# Reading a Nanobody Interface: Lecture Notes on a DUF1611 Domain-Containing Protein

## The target and its site

The target is a bacterial DUF1611 domain-containing protein, and the chain modelled here may be only one domain of it. DUF stands for "domain of unknown function".

Target sequence: MTPRLRVVDSITELRPGLDAGCLAVSGSHGGISSAQYAWAARPLLAVFNDAGVGKDRAGLAALPFLQGHGIAACTVGHHSARIGEARSTLDEGVISHCNERALALGAAPGQACAALIERLMGGAG

The binder is a nanobody, a single antibody domain that reaches its target mainly through three loops, CDR1, CDR2 and CDR3.

Starting binder sequence: EVQLVESGGGLVQAGESLRLSCAASGSLADAFAVGWYRQPPGKQREGVAAIFRSGYIDYAESVKGRFAISKANAKNTVYLQMNSLRPEDTAVYYCKVVGVNGVYWGQGTQVTVSS

Predicted complex (target, then binder):
């Protein structure tokens, strides 16, 4: 079964109960508030902008949070995609960080976000 | 719904070239990705090459420098130029289109490369 693709400028646009199991590509930072919205929607994978990582790795906080809730998550590098623009995350983003569940799906730092999404949408494993 | 029809496959000798075509029944201009996968005998289907909406092109490492993907939006067609073919390139080649509303596959075209 091919997961649905949701391309949302803000992770808050995911719809709990309706978007479960989707590939969520967002323009949101990878902070804890973004993680909580992604958790509520239960995507198969959530992609965020690392926002330059930030103080105390705040732009990556979603990764361990979602890992603990069984959700794959990764970020694109802030230099590769415009924050707040999901189309930029998808079309131009380069993966910068991954939690373990995202690694298990085949995500890897340095990979084009578009290539990851294309593969997860009906590609052979 | 988009229908995809591959053509251009066949039997060739190692070192020769083939050009595959994939004709789509609808527009490819706004497709997120268009590309080629292949299934070698007894193996899982694997990605070969893809063109993304941004213009980014991705190739499997085993075909870099030998294969070239291109797209003619006016003809709703994607091509795969396969040069310096090796027996290991023997596979059924499938066209794939990833759109907003779904993923579409062609029925495949056989490429056989003899040594």
């Amino acid at each position: 079964m091919t997961p649905r693709l949701r391309v949302v400028d803000s992770i808050t646009e995911l719809r709990p109960g309706l978007d479960a199991g989707c590939l969520a590509v967002s323009g949101s930072h990878g902070g804890i508030s973004s993680a909580q919205y992604a958790w509520a929607a239960r995507p198969l994978l959530a992609v965020f902008n690392d926002a330059g990582v930030g103080k105390d790795r705040a732009g990556l906080a979603a990764l361990p949070f979602l890992q603990g809730h069984g959700i794959a998550a990764c970020t694109v590098g802030h230099h590769s995609a415009r924050i707040g623009e999901a189309r930029s995350t998808l079309d131009e983003g380069v993966i910068s960080h991954c939690n373990e569940r995202a690694l298990a799906l085949g995500a890897a730092p340095g990979q084009a976000c578009a290539a990851l999404i294309e593969r997860l949408m009906g590609g052979a494993g | 719904e988009v229908q995809l029809v591959e053509s251009g496959g066949g039997l060739v000798q190692a070192g020769e070239s083939l050009r595959l075509s994939c004709a789509a029944s609808g527009s490819l201009a706004d497709a997120f990705a268009v590309g080629w996968y292949r299934q070698p005998p007894g193996k899982q289907r694997e990605g070969v090459a893809a063109i993304f909406r941004s213009g980014y092109i991705d190739y499997a490492e085993s075909v870099k420098g030998r294969f070239a993907i291109s797209k003619a939006n006016a003809k709703n067609t994607v091509y795969l130029q396969m040069n310096s073919l090796r027996p290991e390139d023997t596979a059924v080649y499938y066209c794939k289109v990833v759109g907003v509303n779904g993923v579409y596959w062609g029925q495949g075209t056989q490429v056989t490369v003899s040594s």

Residues are numbered sequentially along each chain, not by an antibody scheme. All structures and binding outcomes in these notes are calculated, and only experiments could confirm them.

The site on the target combines three surfaces. Helical residues supply both greasy and charged groups: L90, A114, A115 and I117 are nonpolar, while R87, D91 and E118 carry charge. Two strand residues, L5 and V7, add a nonpolar patch. Loop residues, including T2, A112, M121 and G123, complete the site.

In the starting model, binder F32 in CDR1 lies against target L90, A114, I117 and E118, with the small A33 beside E118. In CDR2, F52 covers A114, A115 and E118, R53 forms a salt bridge with D91 while sitting close to the like-charged R87, S54 touches D91, and Y56 rests on A112. Framework residue Y37 hydrogen-bonds to E118 and also contacts G123. In CDR3, K96 pairs with E118 through a salt bridge and hydrogen-bonds to the backbone of E118 and M121, while V98 and V103 contact M121.

Each step below makes one substitution in the running best. Before reading on from each substitution, try to predict its outcome.

## CDR3 and CDR2 against the helix and loop

Step 1 is V98L, in CDR3. It is strongly disfavored by the calculation, and the starting design remains the running best. V98 contacts target M121, and leucine is also nonpolar, so the character of the contact should survive. Yet the model finds no reliable placement for the variant. Leucine's slightly larger size may be the difficulty, but the contacts do not establish this.

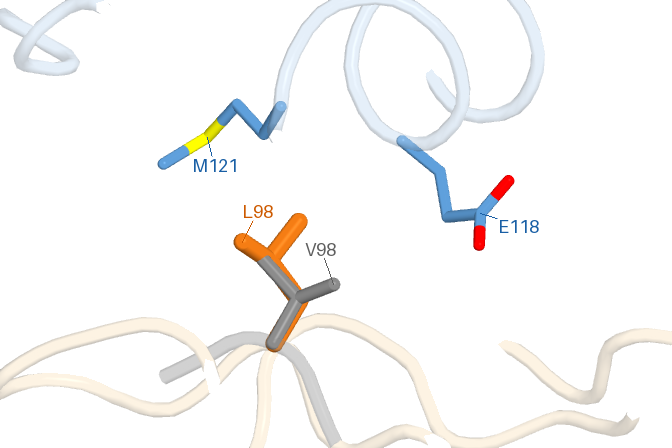
The V98L substitution near target E118 and M121, with the old side chain in gray, the new one in orange and the target's residues in blue, the variant being laid onto the earlier design's pose. Dashes in these pictures mark polar contacts in a single prediction; the text follows the consensus of the predictions, so the two can differ.

Step 2 is F52Y, in CDR2. Predicted affinity rises, and Y52 is carried forward in the new running best. The residue keeps its neighbors, A114, A115 and E118 on the target. Tyrosine retains the aromatic ring and adds a polar hydroxyl, which probably suits a surface that is part alanine, part charged glutamate. Elsewhere, binder V100 gains contact with V7, and R53 no longer packs against R87, though it stays close to it. These shifts may contribute too.

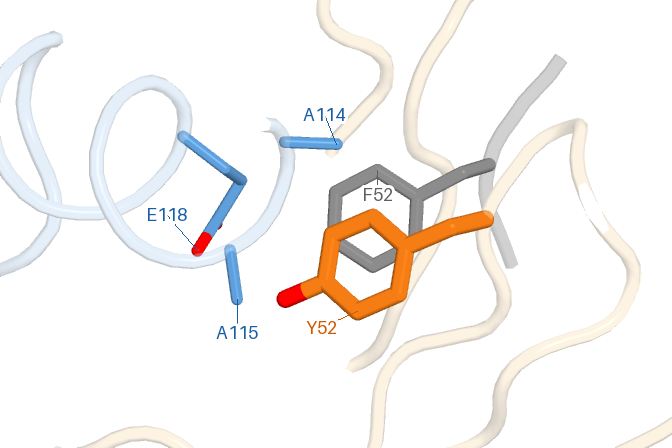
The F52Y substitution beside target A114, A115 and E118.

## The charged edge at position 53

Step 3 is R53H, also in CDR2. It scores far below the running best, so R53 stays. In the running best, R53 packs against target D91 and forms a salt bridge with it, despite the nearby positive charge of R87. With histidine, the model loses any dependable pose. A likely factor is that histidine is shorter and usually carries little positive charge, making it a weaker partner for an aspartate.

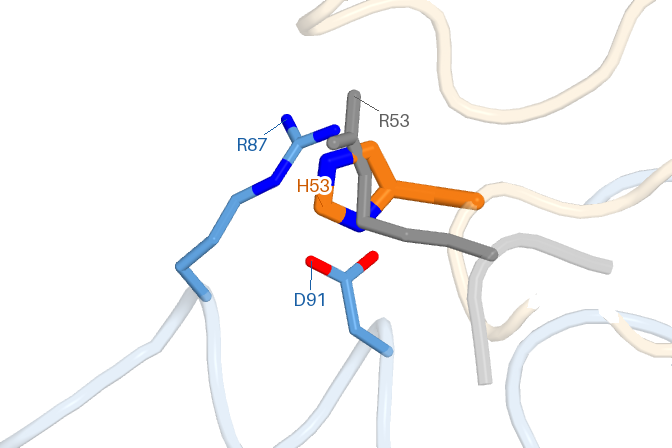
The R53H substitution near target R87 and D91.

Step 4 is R53L, at the same position. Predicted affinity again falls sharply, and the running best is unchanged. Leucine can fill space but cannot pair with the negative charge of D91, which plausibly accounts for the loss. The variant's interface is not predicted with confidence, so there are no new contacts to interpret.

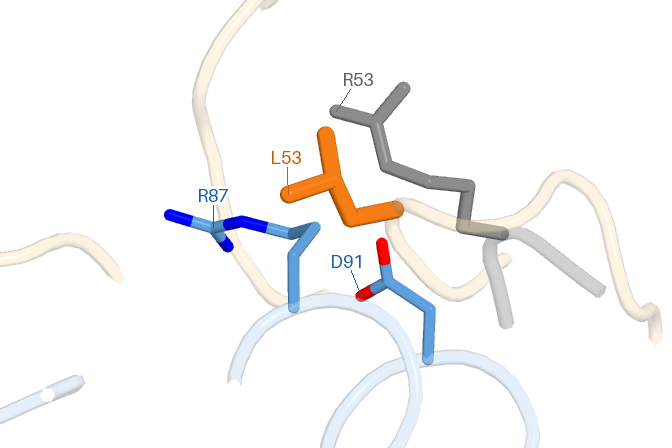
The R53L substitution near target R87 and D91.

## Close-packed positions in CDR1 and CDR3

Step 5 is A33R, in CDR1. The calculation disfavors it by a wide margin, and A33 is kept. A33 is a small residue resting against target E118. On charge alone, arginine might look attractive beside a glutamate, but the model cannot place this variant convincingly. Arginine is much larger than alanine, and its bulk may outweigh any benefit from opposite charge.

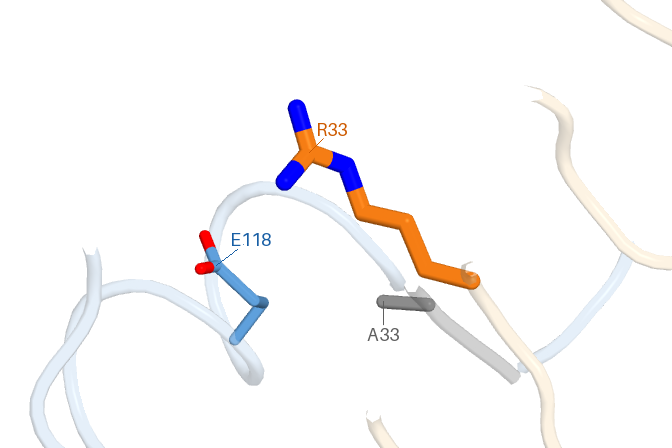
The A33R substitution next to target E118.

Step 6 is V100F, in CDR3. This scores far below the running best, which keeps V100. The valine sits against L5 and V7, the nonpolar strand patch on the target. Phenylalanine is nonpolar as well, so greasiness alone does not decide the outcome. The larger ring may be too big for this spot, though without a trustworthy pose that remains an inference.

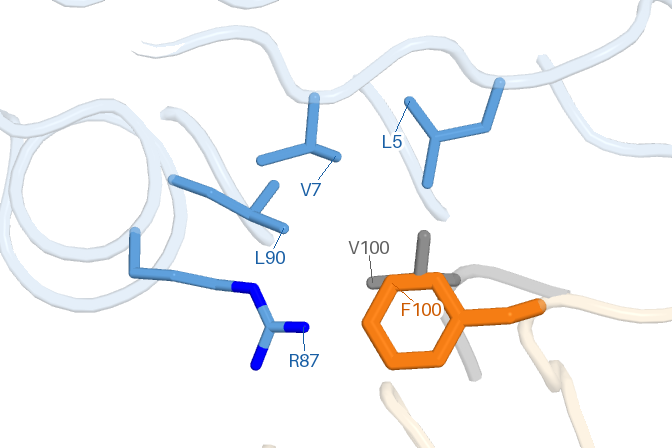
The V100F substitution around target L5, V7, R87 and L90.

Step 7 is F32L, back in CDR1. Predicted affinity drops heavily, and F32 remains in the running best. This phenylalanine touches L5, L90, A114, I117 and E118, a broad set of target neighbors. Leucine preserves the nonpolar character but lacks the flat aromatic ring, which may be what holds this set together. No confident arrangement emerges for the variant.

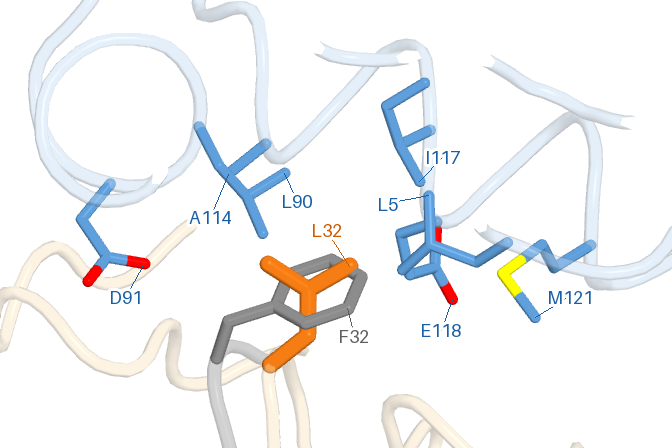
The F32L substitution among target L5, L90, D91, A114, I117, E118 and M121.

## The CDR2 edge and its neighbors

Step 8 is R53D, which reverses the charge at position 53. It is strongly disfavored by the calculation, leaving the running best as it was. Aspartate would face target D91 with a matching negative charge, so repulsion is a reasonable suspect. An attraction to nearby R87 is conceivable, but the model offers no dependable pose in which to see it.

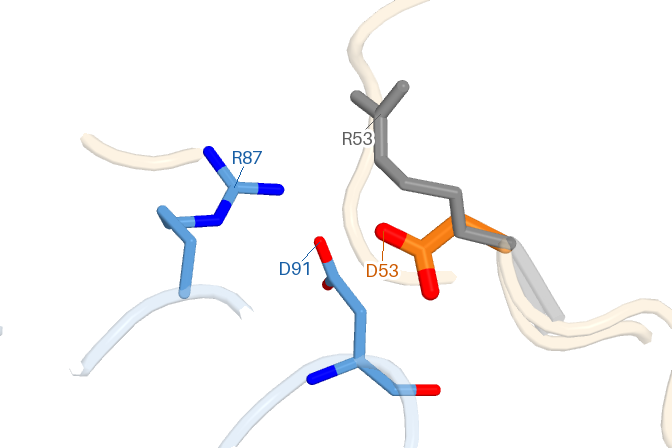
The R53D substitution near target R87 and D91, the variant being laid onto the earlier design's pose.

Step 9 is S54R, one residue along. Predicted affinity falls, by a clear but not drastic margin, and S54 is retained. The serine only grazes target D91. The arginine does far more on paper: it packs against D91 and E92 and forms a salt bridge with E92. It also comes close to R82, another positive charge, and that repulsion may offset part of the gain. More contacts do not guarantee a better predicted binder.

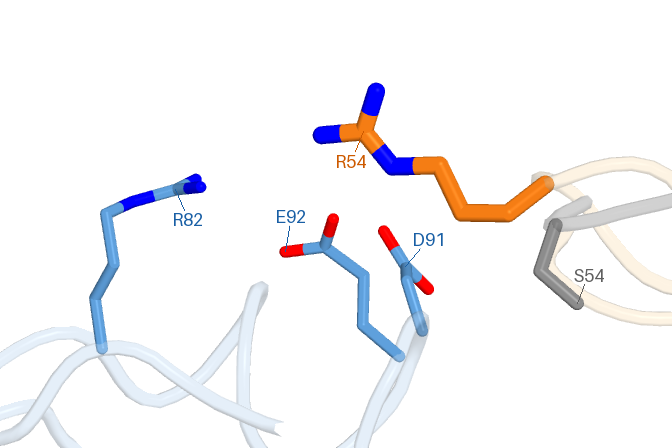
The S54R substitution near target R82, D91 and E92.

Step 10 is R53S. It scores below the running best, a plain loss but a milder one than the other changes tried so far at this position. S53 still packs against target D91 and hydrogen-bonds to both its side chain and its backbone, while the neighboring S54 gains a backbone-to-backbone hydrogen bond with D91. What disappears is the salt bridge, along with K96's hydrogen bond to the backbone of M121. Polar contact with D91 seems to replace the arginine's charge only in part.

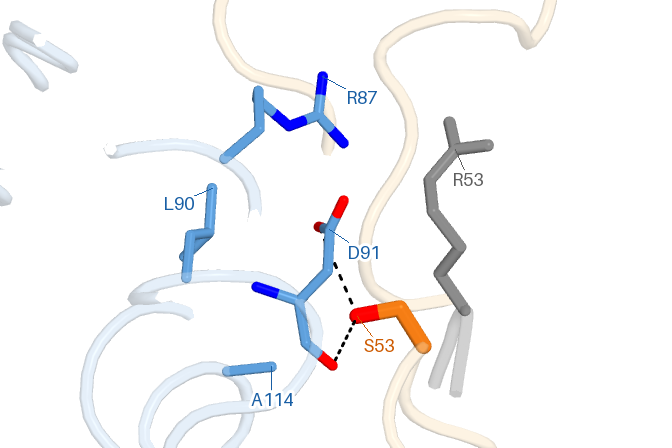
The R53S substitution near target R87, L90, D91 and A114.

Step 11 is Y52S, at the position altered in step 2. Predicted affinity falls steeply, and Y52 stays. Tyrosine lies across A114, A115 and E118 on the target. Serine keeps a hydroxyl but gives up the whole ring, so the aromatic surface is probably essential here, with the polar group as an addition to it. The model reaches no firm pose for the variant.

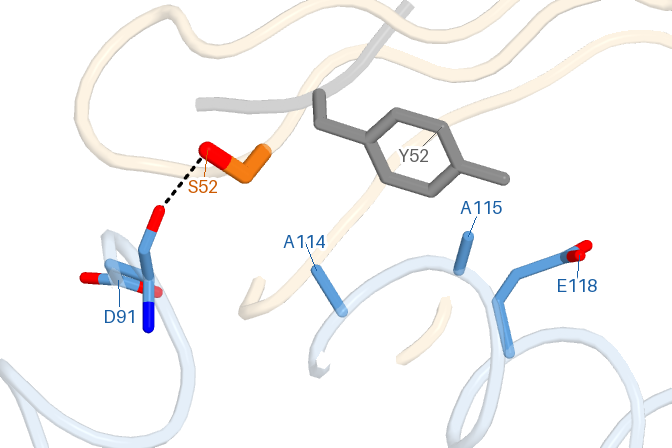
The Y52S substitution near target D91, A114, A115 and E118.

Step 12 is S54W. The calculation disfavors it strongly, and the running best keeps S54. A small side chain with only marginal contact to D91 gives way to a very large aromatic one, and confidence in the pose is lost. Bulk is the simplest suspect. Aromatic residues serve well at position 52, but that preference does not carry over to position 54.

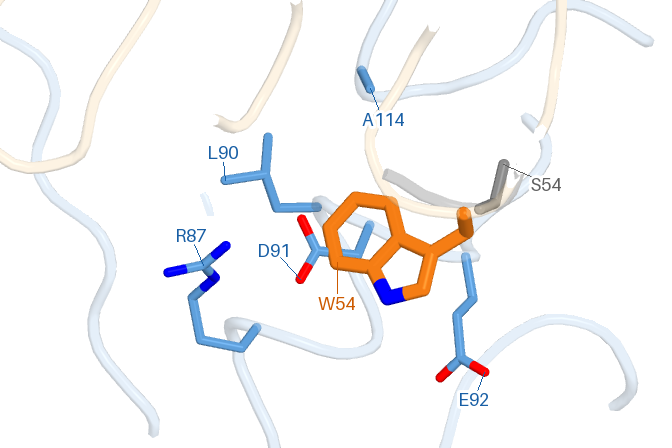
The S54W substitution near target R87, L90, D91, E92 and A114, the variant being laid onto the earlier design's pose.

## The outer part of CDR1, and a second look at the core

Step 13 is D30W, in CDR1. It is favored by the calculation, and W30 joins Y52 in the new running best. The contacts do not explain why. D30 makes only a marginal approach to target R87, and W30 has no lasting contact with the target at all. The effect may be indirect, but the model does not show how.

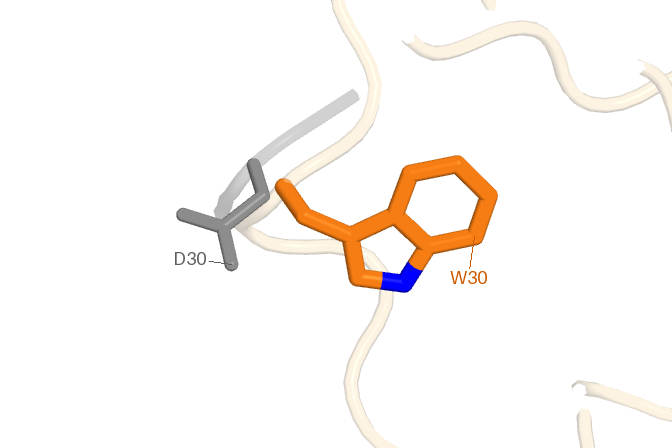
The D30W substitution in CDR1, with no target residue close enough to be drawn.

Step 14 is R53H again, now alongside W30. The result is again far below the running best, so R53 stays. This time the histidine has a visible place: it still packs against target D91, but the salt bridge is gone. That fits the idea that touching D91 is not enough, and that a firm positive charge matters.

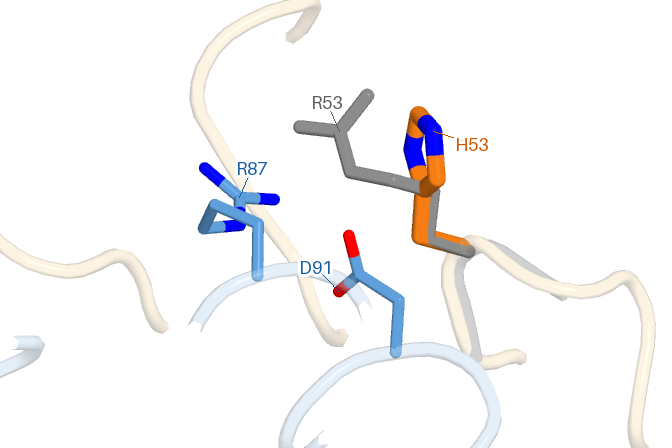
The R53H substitution near target R87 and D91, in the design carrying W30.

Step 15 is G99D, in CDR3. Predicted affinity falls by a large margin, and G99 is kept. Position 99 itself hardly changes, with glycine and aspartate alike just brushing target L5 and M121. The losses appear elsewhere: Y37 no longer packs against E118, and K96 loses its hydrogen bond to the backbone of M121. The added bulk and charge may disturb these neighbors, though the contacts alone cannot prove it.

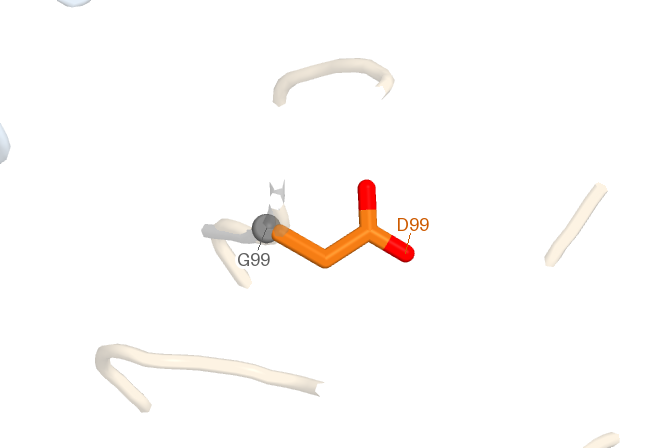
The G99D substitution in CDR3, with no target residue close enough to be drawn.

Step 16 is R53D, repeated in the current background. It too is strongly disfavored by the calculation, and the running best is unchanged. Here the partners switch: D53 forms a salt bridge with target R87 but sits near the like-charged D91. One salt bridge replaces another, yet the prediction is much poorer, so the two pairings are not interchangeable. Repulsion from D91 is a plausible part of the cost.

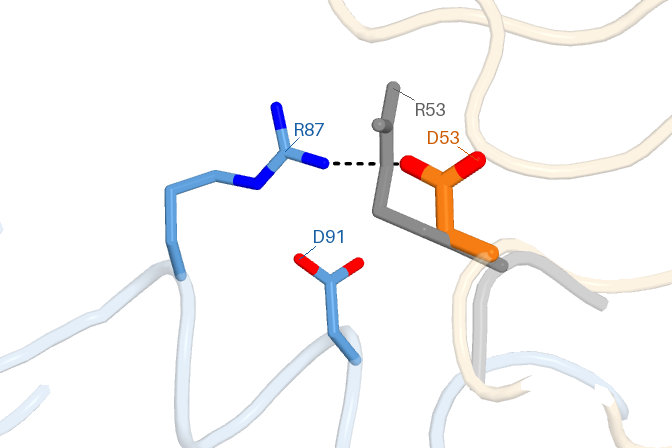
The R53D substitution near target R87 and D91, in the design carrying W30.

Step 17 is F32Y. It scores far below the running best, and F32 remains. Tyrosine keeps the ring and adds only a hydroxyl, yet the model no longer settles on a pose. The target neighbors here, L5, L90, A114 and I117, are mostly nonpolar, so a polar group may be poorly accommodated. The same exchange is favored at position 52, a useful reminder that surroundings decide what a substitution is worth.

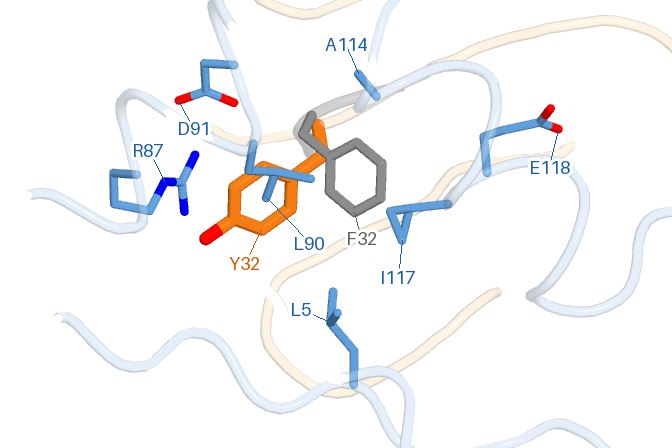
The F32Y substitution around target L5, R87, L90, D91, A114, I117 and E118, the variant being laid onto the earlier design's pose.

## The final interface

The overall best is the starting design with F52Y and D30W. Its predicted affinity is far above that of the start, although confidence in the modelled interface is only moderate.

Final binder sequence: EVQLVESGGGLVQAGESLRLSCAASGSLAWAFAVGWYRQPPGKQREGVAAIYRSGYIDYAESVKGRFAISKANAKNTVYLQMNSLRPEDTAVYYCKVVGVNGVYWGQGTQVTVSS

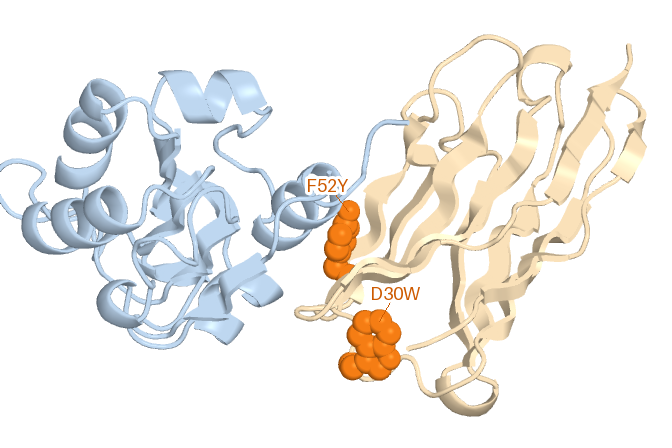
The whole final complex, with the target in pale blue, the binder in pale orange and the side chains that differ from the start shown as orange spheres.

## What this target wants from a binder

The predictions favor an aromatic center flanked by well-placed charges. At position 32, they favor phenylalanine against the nonpolar patch around L5, L90, A114 and I117; neither leucine nor tyrosine substitutes for it. At position 52, beside A114, A115 and E118, they favor an aromatic ring with a hydroxyl: tyrosine is preferred to phenylalanine, and serine fares badly.

Position 53 calls for arginine, paired with D91. Histidine, leucine and aspartate all cost a great deal, and serine costs less but still loses. K96, which pairs with E118, and Y37, which hydrogen-bonds to it, are never substituted, so their importance is inferred from their contacts alone.

Small residues are favored at positions 33, 54 and 99, where every larger replacement tried is disfavored. Valine is favored at 98 and 100, though only one alternative is tested at each. Tryptophan at position 30 is favored for reasons the contacts leave open, so it is better treated as an observation than as a rule.

What to avoid, on these predictions, is bulk in the close-packed spots, a negative charge facing D91, and the assumption that an extra contact or salt bridge must improve binding.